# Side-chain swaps in a minibinder against a Streptomyces PAS domain protein

Target, a PAS domain-containing protein from Streptomyces: NEELETTNEELQSGNEELETMNEEMRIRSEELDEVRSFLEGVMSSVAAGVVVLDGDMRVKSWNRGAVELWGLRADEVLNETYFGLDFGLPVEELRPIVQKCLDSGRRTAQIGVSAVSRIGRPIVCNVICSPFDGHNGGVVLLMEEASDDAG

Starting binder, 84 residues: SEDREERRELKAELREALDQLQNVLQSFNSRFRKAFGEMESSSPGKGSSNTAAYAAMLFVSLRDQLKEITPQVIRWLRRRRRRS

This is the structural model for those sequences.
Amino acid sequence: NEELETTNEELQSGNEELETMNEEMRIRSEELDEVRSFLEGVMSSVAAGVVVLDGDMRVKSWNRGAVELWGLRADEVLNETYFGLDFGLPVEELRPIVQKCLDSGRRTAQIGVSAVSRIGRPIVCNVICSPFDGHNGGVVLLMEEASDDAG
Amino acid sequence: SEDREERRELKAELREALDQLQNVLQSFNSRFRKAFGEMESSSPGKGSSNTAAYAAMLFVSLRDQLKEITPQVIRWLRRRRRRS
């Protein structure tokens, strides 16, 4: 009986510790969900296309602005090689600016590229390339349809 | 017993996962404060596009850091659901 009572107390103490750890995990998981939702909201709140490429030029992020500009959904392009994608932007014209960004480790000047939007309209797409986390490789492409200032 | 050993290993895995999760959150908060401060000192007229670019960078970085602890979190969440 004493052995059973001691074992039961140890089990109760262990269960209470596990419950405390489970609650802490729940709280941290909720904090992560809030952060993720916030970041997704910010990325989706802009008209600009925002695309993240890793060092192998695979797509790691493709926001709603990119979907609306080009007509490819994120689930169609994630982890695909960016320069192998076929859409209205002539991606090979971006290769020099991406290489310059990777070589310099610095945000590039804006360039204008002739493109076709998802609805078939000819546009000029303004592109800026920024390094992703400095020297780790990879880039962020910020893509915006050029405004017509002939008012 | 074997049950006690399994519980100790589970506790150690949960503690490690909690520590990694907290480290990721603290790293995110630090990077967010730095990026937000830099954006406020920059031109306000370009804030929304630059904010989205920084958010994309943070999102990818967060997802990559979580890959190491995601299996542990998923197993923990699935065990919790089995009790209901």

The site combines a long helical stretch of the target with a neighboring sheet. Binder helix 1 follows that stretch from target Glu10 to Leu39. Helix 2 lies against it too, and reaches target Val52, Lys60, Val140 and Leu142 in the strands. All structures and binding outcomes here are computed predictions, with no measurements behind them.

Each step applies several swaps to the parent, the best binder so far.

## The sheet and adjoining helix

Relative to the parent, A17G/L25R/F28M/V60F is predicted to be a poorer binder. The variant has no reliable pose, so explanations are inferences from the parent. Binder Leu25 lies against target Leu32, where arginine would add charge, and binder Val60 meets target Val52, Lys60 and Phe132, where a ring may not fit.

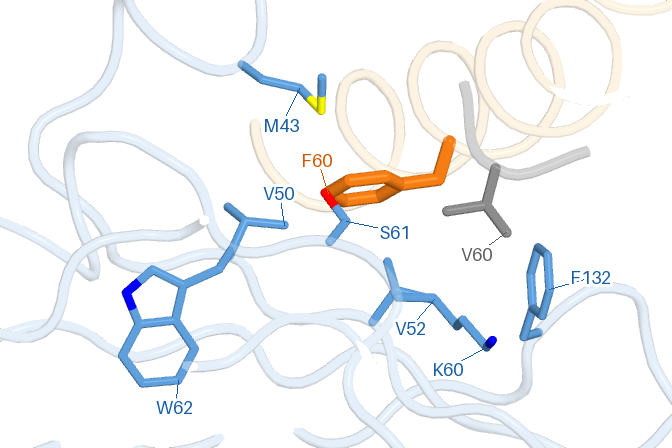
V60F overlaid on the parent's pose near target Val52, Lys60 and Phe132, with the old side chain gray, the new one orange and target residues blue. Here and below, any dashes link polar atoms that lie close in one sampled model; only those that persist from model to model count as bonds in the text.

A17L/L18M/F59L/V60N is expected to weaken the complex. Its placement is also uncertain. Binder Leu18 and Phe59 originally cover target Met21/Met25 and Leu39/Met43, respectively, and their replacements stay nonpolar. Asn60, however, would bring an amide to a largely greasy patch.

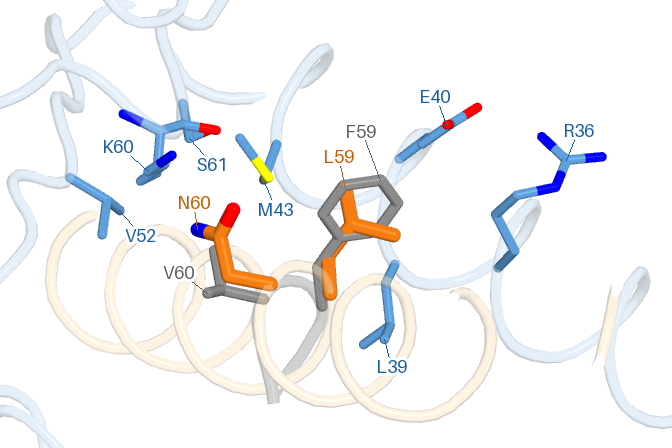
F59L and V60N with target Arg36, Leu39, Met43 and Val52.

If the binder acquires A52M/A53F/V60L/W76M, the modelled complex is less stable. No dependable pose emerges. Enlarging binder Ala52, Ala53 and Val60 could crowd target Val46, Val50 and Val52, while Met76 gives up the ring that covers target Asn22 and Met25.

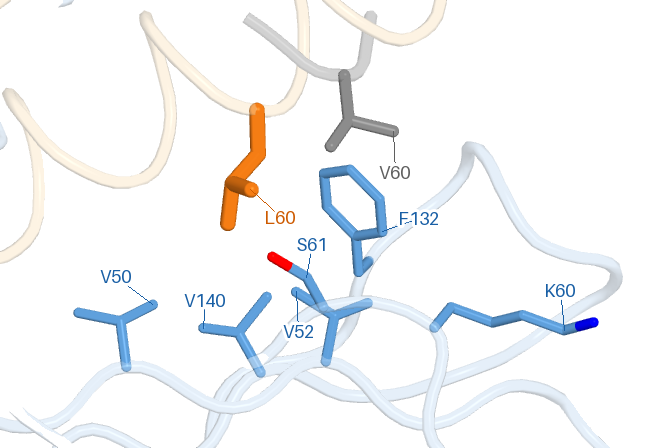
V60L with target Val50, Val52 and Phe132.

With S48Y/V60W, predicted binding weakens. The binder's position is unresolved. Its Ser48 only grazes target Val46, whereas its Val60 is well packed, making the bulky tryptophan the likelier problem.

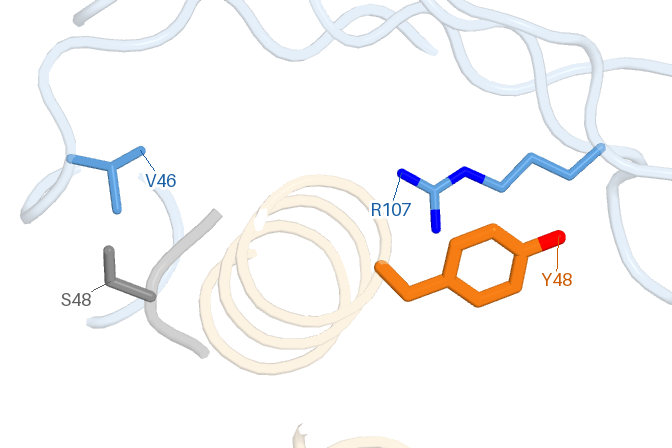
S48Y overlaid on the parent's pose near target Val46 and Arg107.

The R15K/A53D variant is predicted to bind more weakly than the parent. Although the pose is uncertain, the swaps differ in severity. Lys15 keeps the charge of an arginine resting on target Met21, while Asp53 would place a carboxylate near nonpolar target Val50 and Val140, probably at a cost in lost hydration.

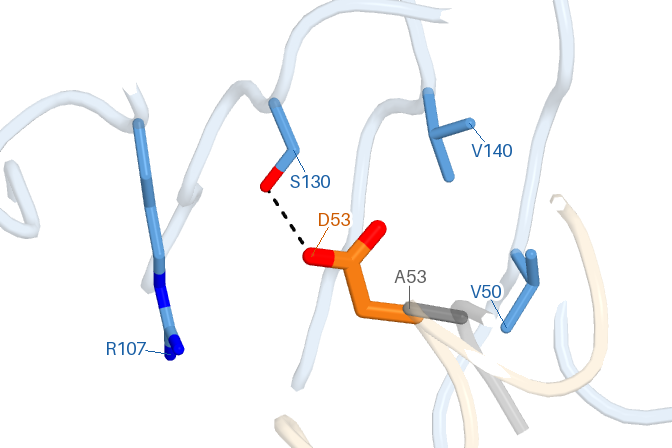
A53D with target Val50, Arg107 and Val140.

L18G/F28S/A52Y/V60D makes a poorer binder in the prediction. With no trustworthy pose, several causes remain plausible. Gly18 and Ser28 remove side chains that cover target Met21, Met25, Val35 and Leu39, and Asp60 brings charge toward target Val52 and Phe132.

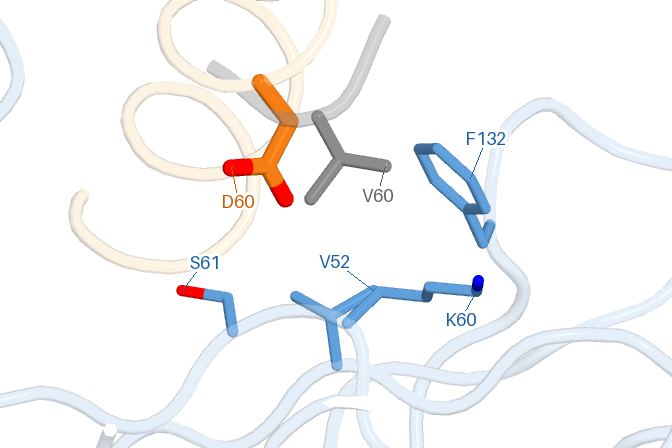
V60D overlaid on the parent's pose near target Val52, Lys60 and Phe132.

L14A/F28A/A52I/R63E is expected to leave the complex about as stable as before. This is surprising, since it trims the binder side chains facing target Met21, Val35 and Leu39 and removes the arginine bonded to the backbone of target Lys60. The structure is too uncertain to explain the tie.

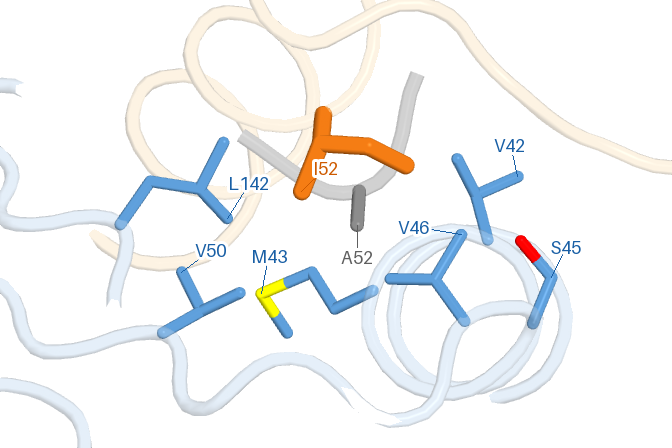
A52I with target Val42, Met43 and Val46.

Given F28D/F32Y/V60F/R63K, the complex should be less stable by prediction. Again no pose is convincing. Tyr32, facing target Phe38, and Lys63 are conservative changes, but Asp28 would put charge against target Val35 and Leu39, and Phe60 adds bulk at the sheet.

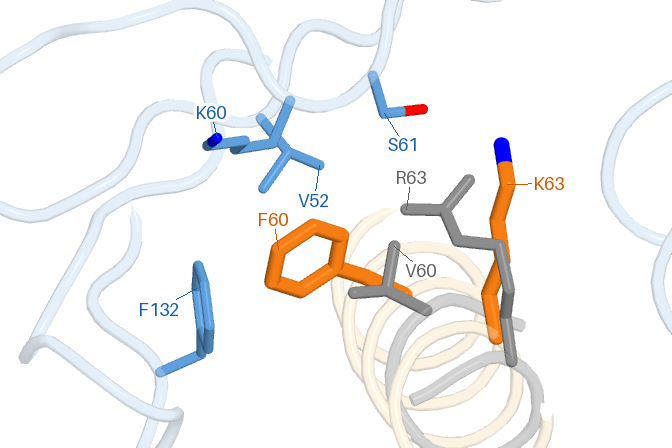
V60F and R63K with target Val52, Lys60 and Phe132.

## Along the target's helical face

When D3K/R63Q is applied, predicted binding strengthens, and the variant becomes the parent. Binder residue 3 has no steady target contact before or after, and Gln63 loses the hydrogen bond to the backbone of target Lys60. Elsewhere, binder Phe36 gains packing with target Phe38, and binder Leu62 with target Leu32. Removing a positive charge near target Arg36 and Lys60 may help, though neither swap is tested alone.

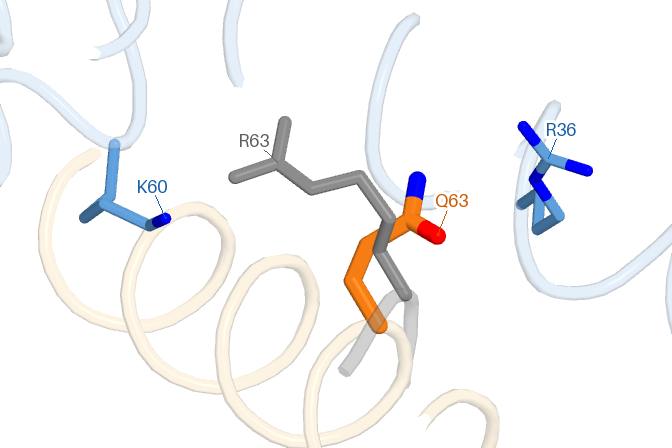
R63Q with target Arg36 and Lys60.

K11R/L14A/Q63E/W76Y is predicted to bind tighter than the parent and is carried forward. Binder Arg11 keeps the salt bridge to target Glu17 and extends its packing to target Gly14, while the smaller Ala14 still touches target Met21. Glu63 forms a salt bridge with target Arg36. Tyr76 preserves ring packing on target Asn22 and Met25 and adds a hydrogen bond to that asparagine. These gains plausibly outweigh the loss of binder Phe36's contact.

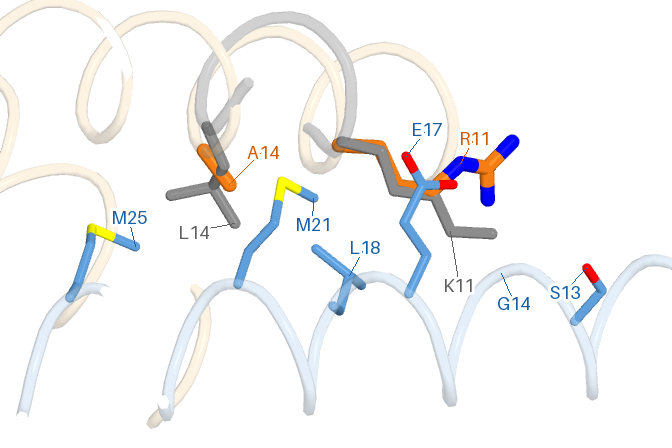
K11R and L14A with target Gly14, Glu17, Leu18 and Met21.

Relative to this parent, L21Q/F59L/Q65D/R80Q gives a better predicted binder and replaces it. Binder Gln21 still lies against target Met25 and Arg28, but its amide adds hydrogen bonds to target Ser29 and the Met25 backbone, which leucine's side chain cannot make. Leu59 retains phenylalanine's contacts with target Arg36, Leu39, Glu40 and Met43, so a ring seems unnecessary there. Gln80 stays against target Asn22, and residue 65 remains without a steady partner.

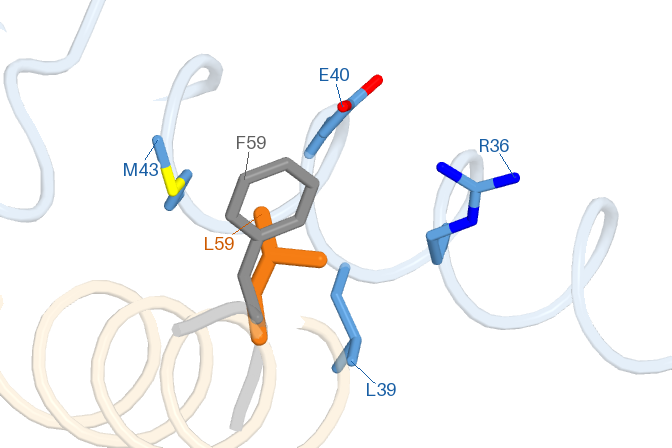
F59L with target Arg36, Leu39, Glu40 and Met43.

## Both ends of the interface

S49R/V73R is expected to weaken the complex greatly. Binder Arg49 turns serine's hydrogen bond with target Glu144 into a salt bridge, and Arg73 packs against target Met25. However, binder Gln21 loses both its packing and its hydrogen bond with that methionine, and binder Leu10 leaves target Leu18. The long arginines may disturb the fit by more than a new salt bridge can repay.

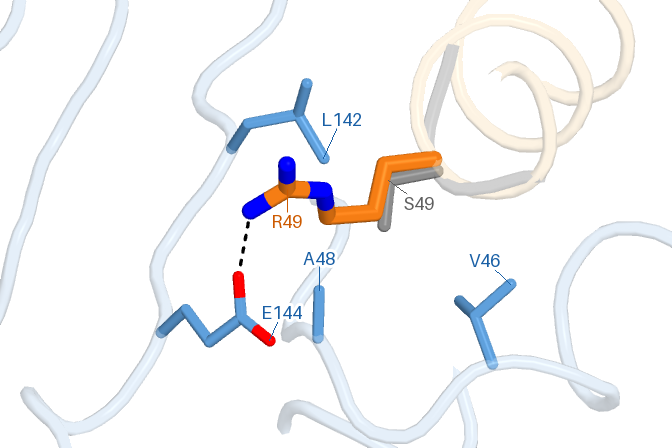
S49R with target Ala48, Leu142 and Glu144.

With R4L/R7Q/R15A/L77F, the modelled complex is more stable, and this variant is the next parent. Binder Leu4 trades arginine's hydrogen bond to target Thr7 and salt bridge to target Glu10 for packing on both and on target Leu11. Gln7 keeps the contacts with target Gly14 and Asn15, and adds packing and a backbone hydrogen bond at target Leu11. Phe77 extends coverage from target Asn22 and Met25 to Arg26, while Ala15 only brushes target Met21. Covering the nonpolar target Leu11 may be worth more than the lost salt bridge.

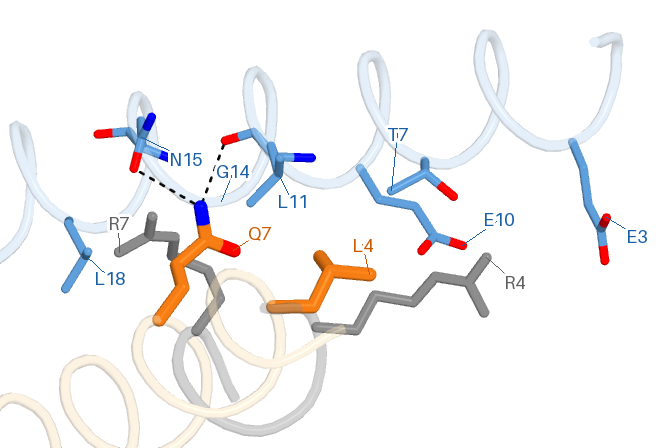
R7Q and R4L with target Thr7, Glu10, Leu11 and Asn15.

Under L10K/A52K/A53E/Y76G, predicted binding weakens sharply. Binder Lys10 still touches target Leu18, and Glu53 gains a salt bridge with target Arg107. But Lys52 keeps only target Val46, losing Met43, and Gly76 abandons target Asn22 and Met25. Binder Lys34 also loses its salt bridge with target Asp133. Lost packing and new charges on nonpolar surfaces probably both contribute.

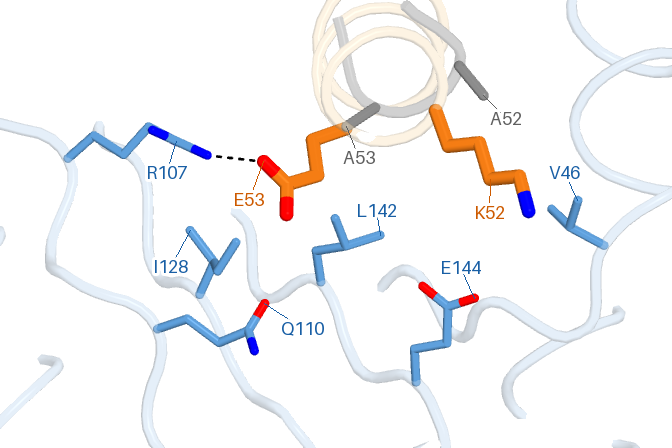
A52K and A53E, with the parent overlaid on the variant's pose, near target Val46, Arg107 and Leu142.

The A52I/V73R variant binds more weakly than the parent in the prediction. Binder Ile52 touches target Val46 but no longer Met43, and Arg73 loses valine's contact with target Met25. Binder Ala17, Leu18 and Leu25 also lose packing along the target helix, suggesting a shifted fit. Since A52I was part of the earlier tie, the arginine is the stronger suspect, though it is not isolated.

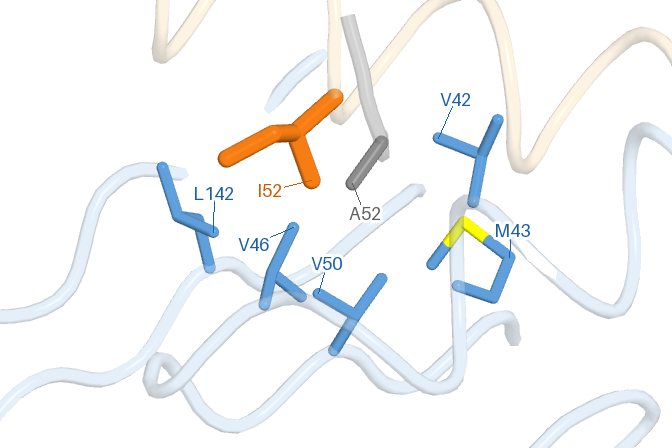
A52I with target Val42, Met43 and Val46.

Q7E/A15D/F28R/A52D makes a far poorer predicted binder. It has no reliable pose. Binder Glu7 cannot donate glutamine's hydrogen bond to the backbone of target Leu11, and Asp15 adds acid near an already acidic helix. Arg28 and Asp52 would bring charges against target Val35, Leu39, Met43 and Val46.

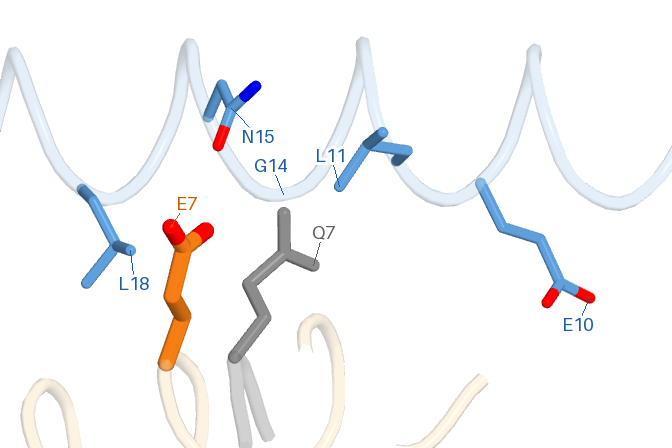
Q7E with target Glu10, Leu11 and Asn15.

L4R/L18I/Q22M/A56Q is expected to weaken the complex severely. The uncertain pose leaves the cause open. Binder Arg4 undoes the leucine that covers target Leu11, Ile18 alters a side chain nestled among target Met21, Glu24, Met25 and Arg28, and Gln56 may be too large and polar against target Met43. Residue 22 scarcely reaches target Arg28 in the parent.

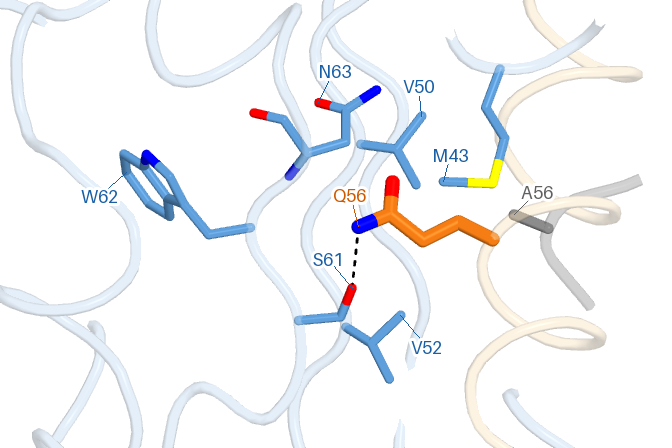
A56Q with target Met43, Val50 and Val52.

## What the target favors

The best design is the parent produced by R4L/R7Q/R15A/L77F. It is predicted to bind far better than the starting binder, with a confidently modelled interface.

Final binder: SEKLEEQRELRAEAAEALDQQQNVLQSFNSRFRKAFGEMESSSPGKGSSNTAAYAAMLLVSLEDDLKEITPQVIRYFRRQRRRS

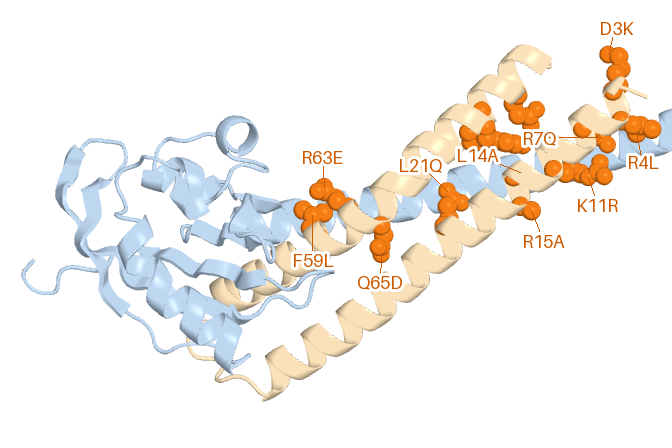
The whole final complex, with the target pale blue, the binder pale orange and side chains that differ from the start as orange spheres.

Because swaps always come in groups, single-position preferences are inferences. The predictions favor nonpolar coverage of the target's helical face: binder Leu4 on target Leu11, Leu18 on Met21 and Met25, Leu25 on Leu32, and Phe28 and Leu59 around Leu39. Rings at binder positions 76 and 77 suit target Asn22 and Met25.

Polar groups are favored where they have a partner: binder Gln7 with target Asn15, Arg11 with Glu17, Gln21 with Ser29, Ser49 with Glu144, and Tyr76 with Asn22. Binder position 63 seems to prefer a neutral or acidic residue, although in the final model Glu63 lacks its earlier salt bridge and sits near the like-charged target Glu40.

Toward the sheet, the predictions favor compact binder residues, namely Ala52, Ala53, Ala56 and Val60. Every variant that replaces Val60 fares worse. They disfavor charges at binder positions 28, 52, 53 and 73, stripping the side chain from 18 or 76, and salt bridges gained at the expense of packing.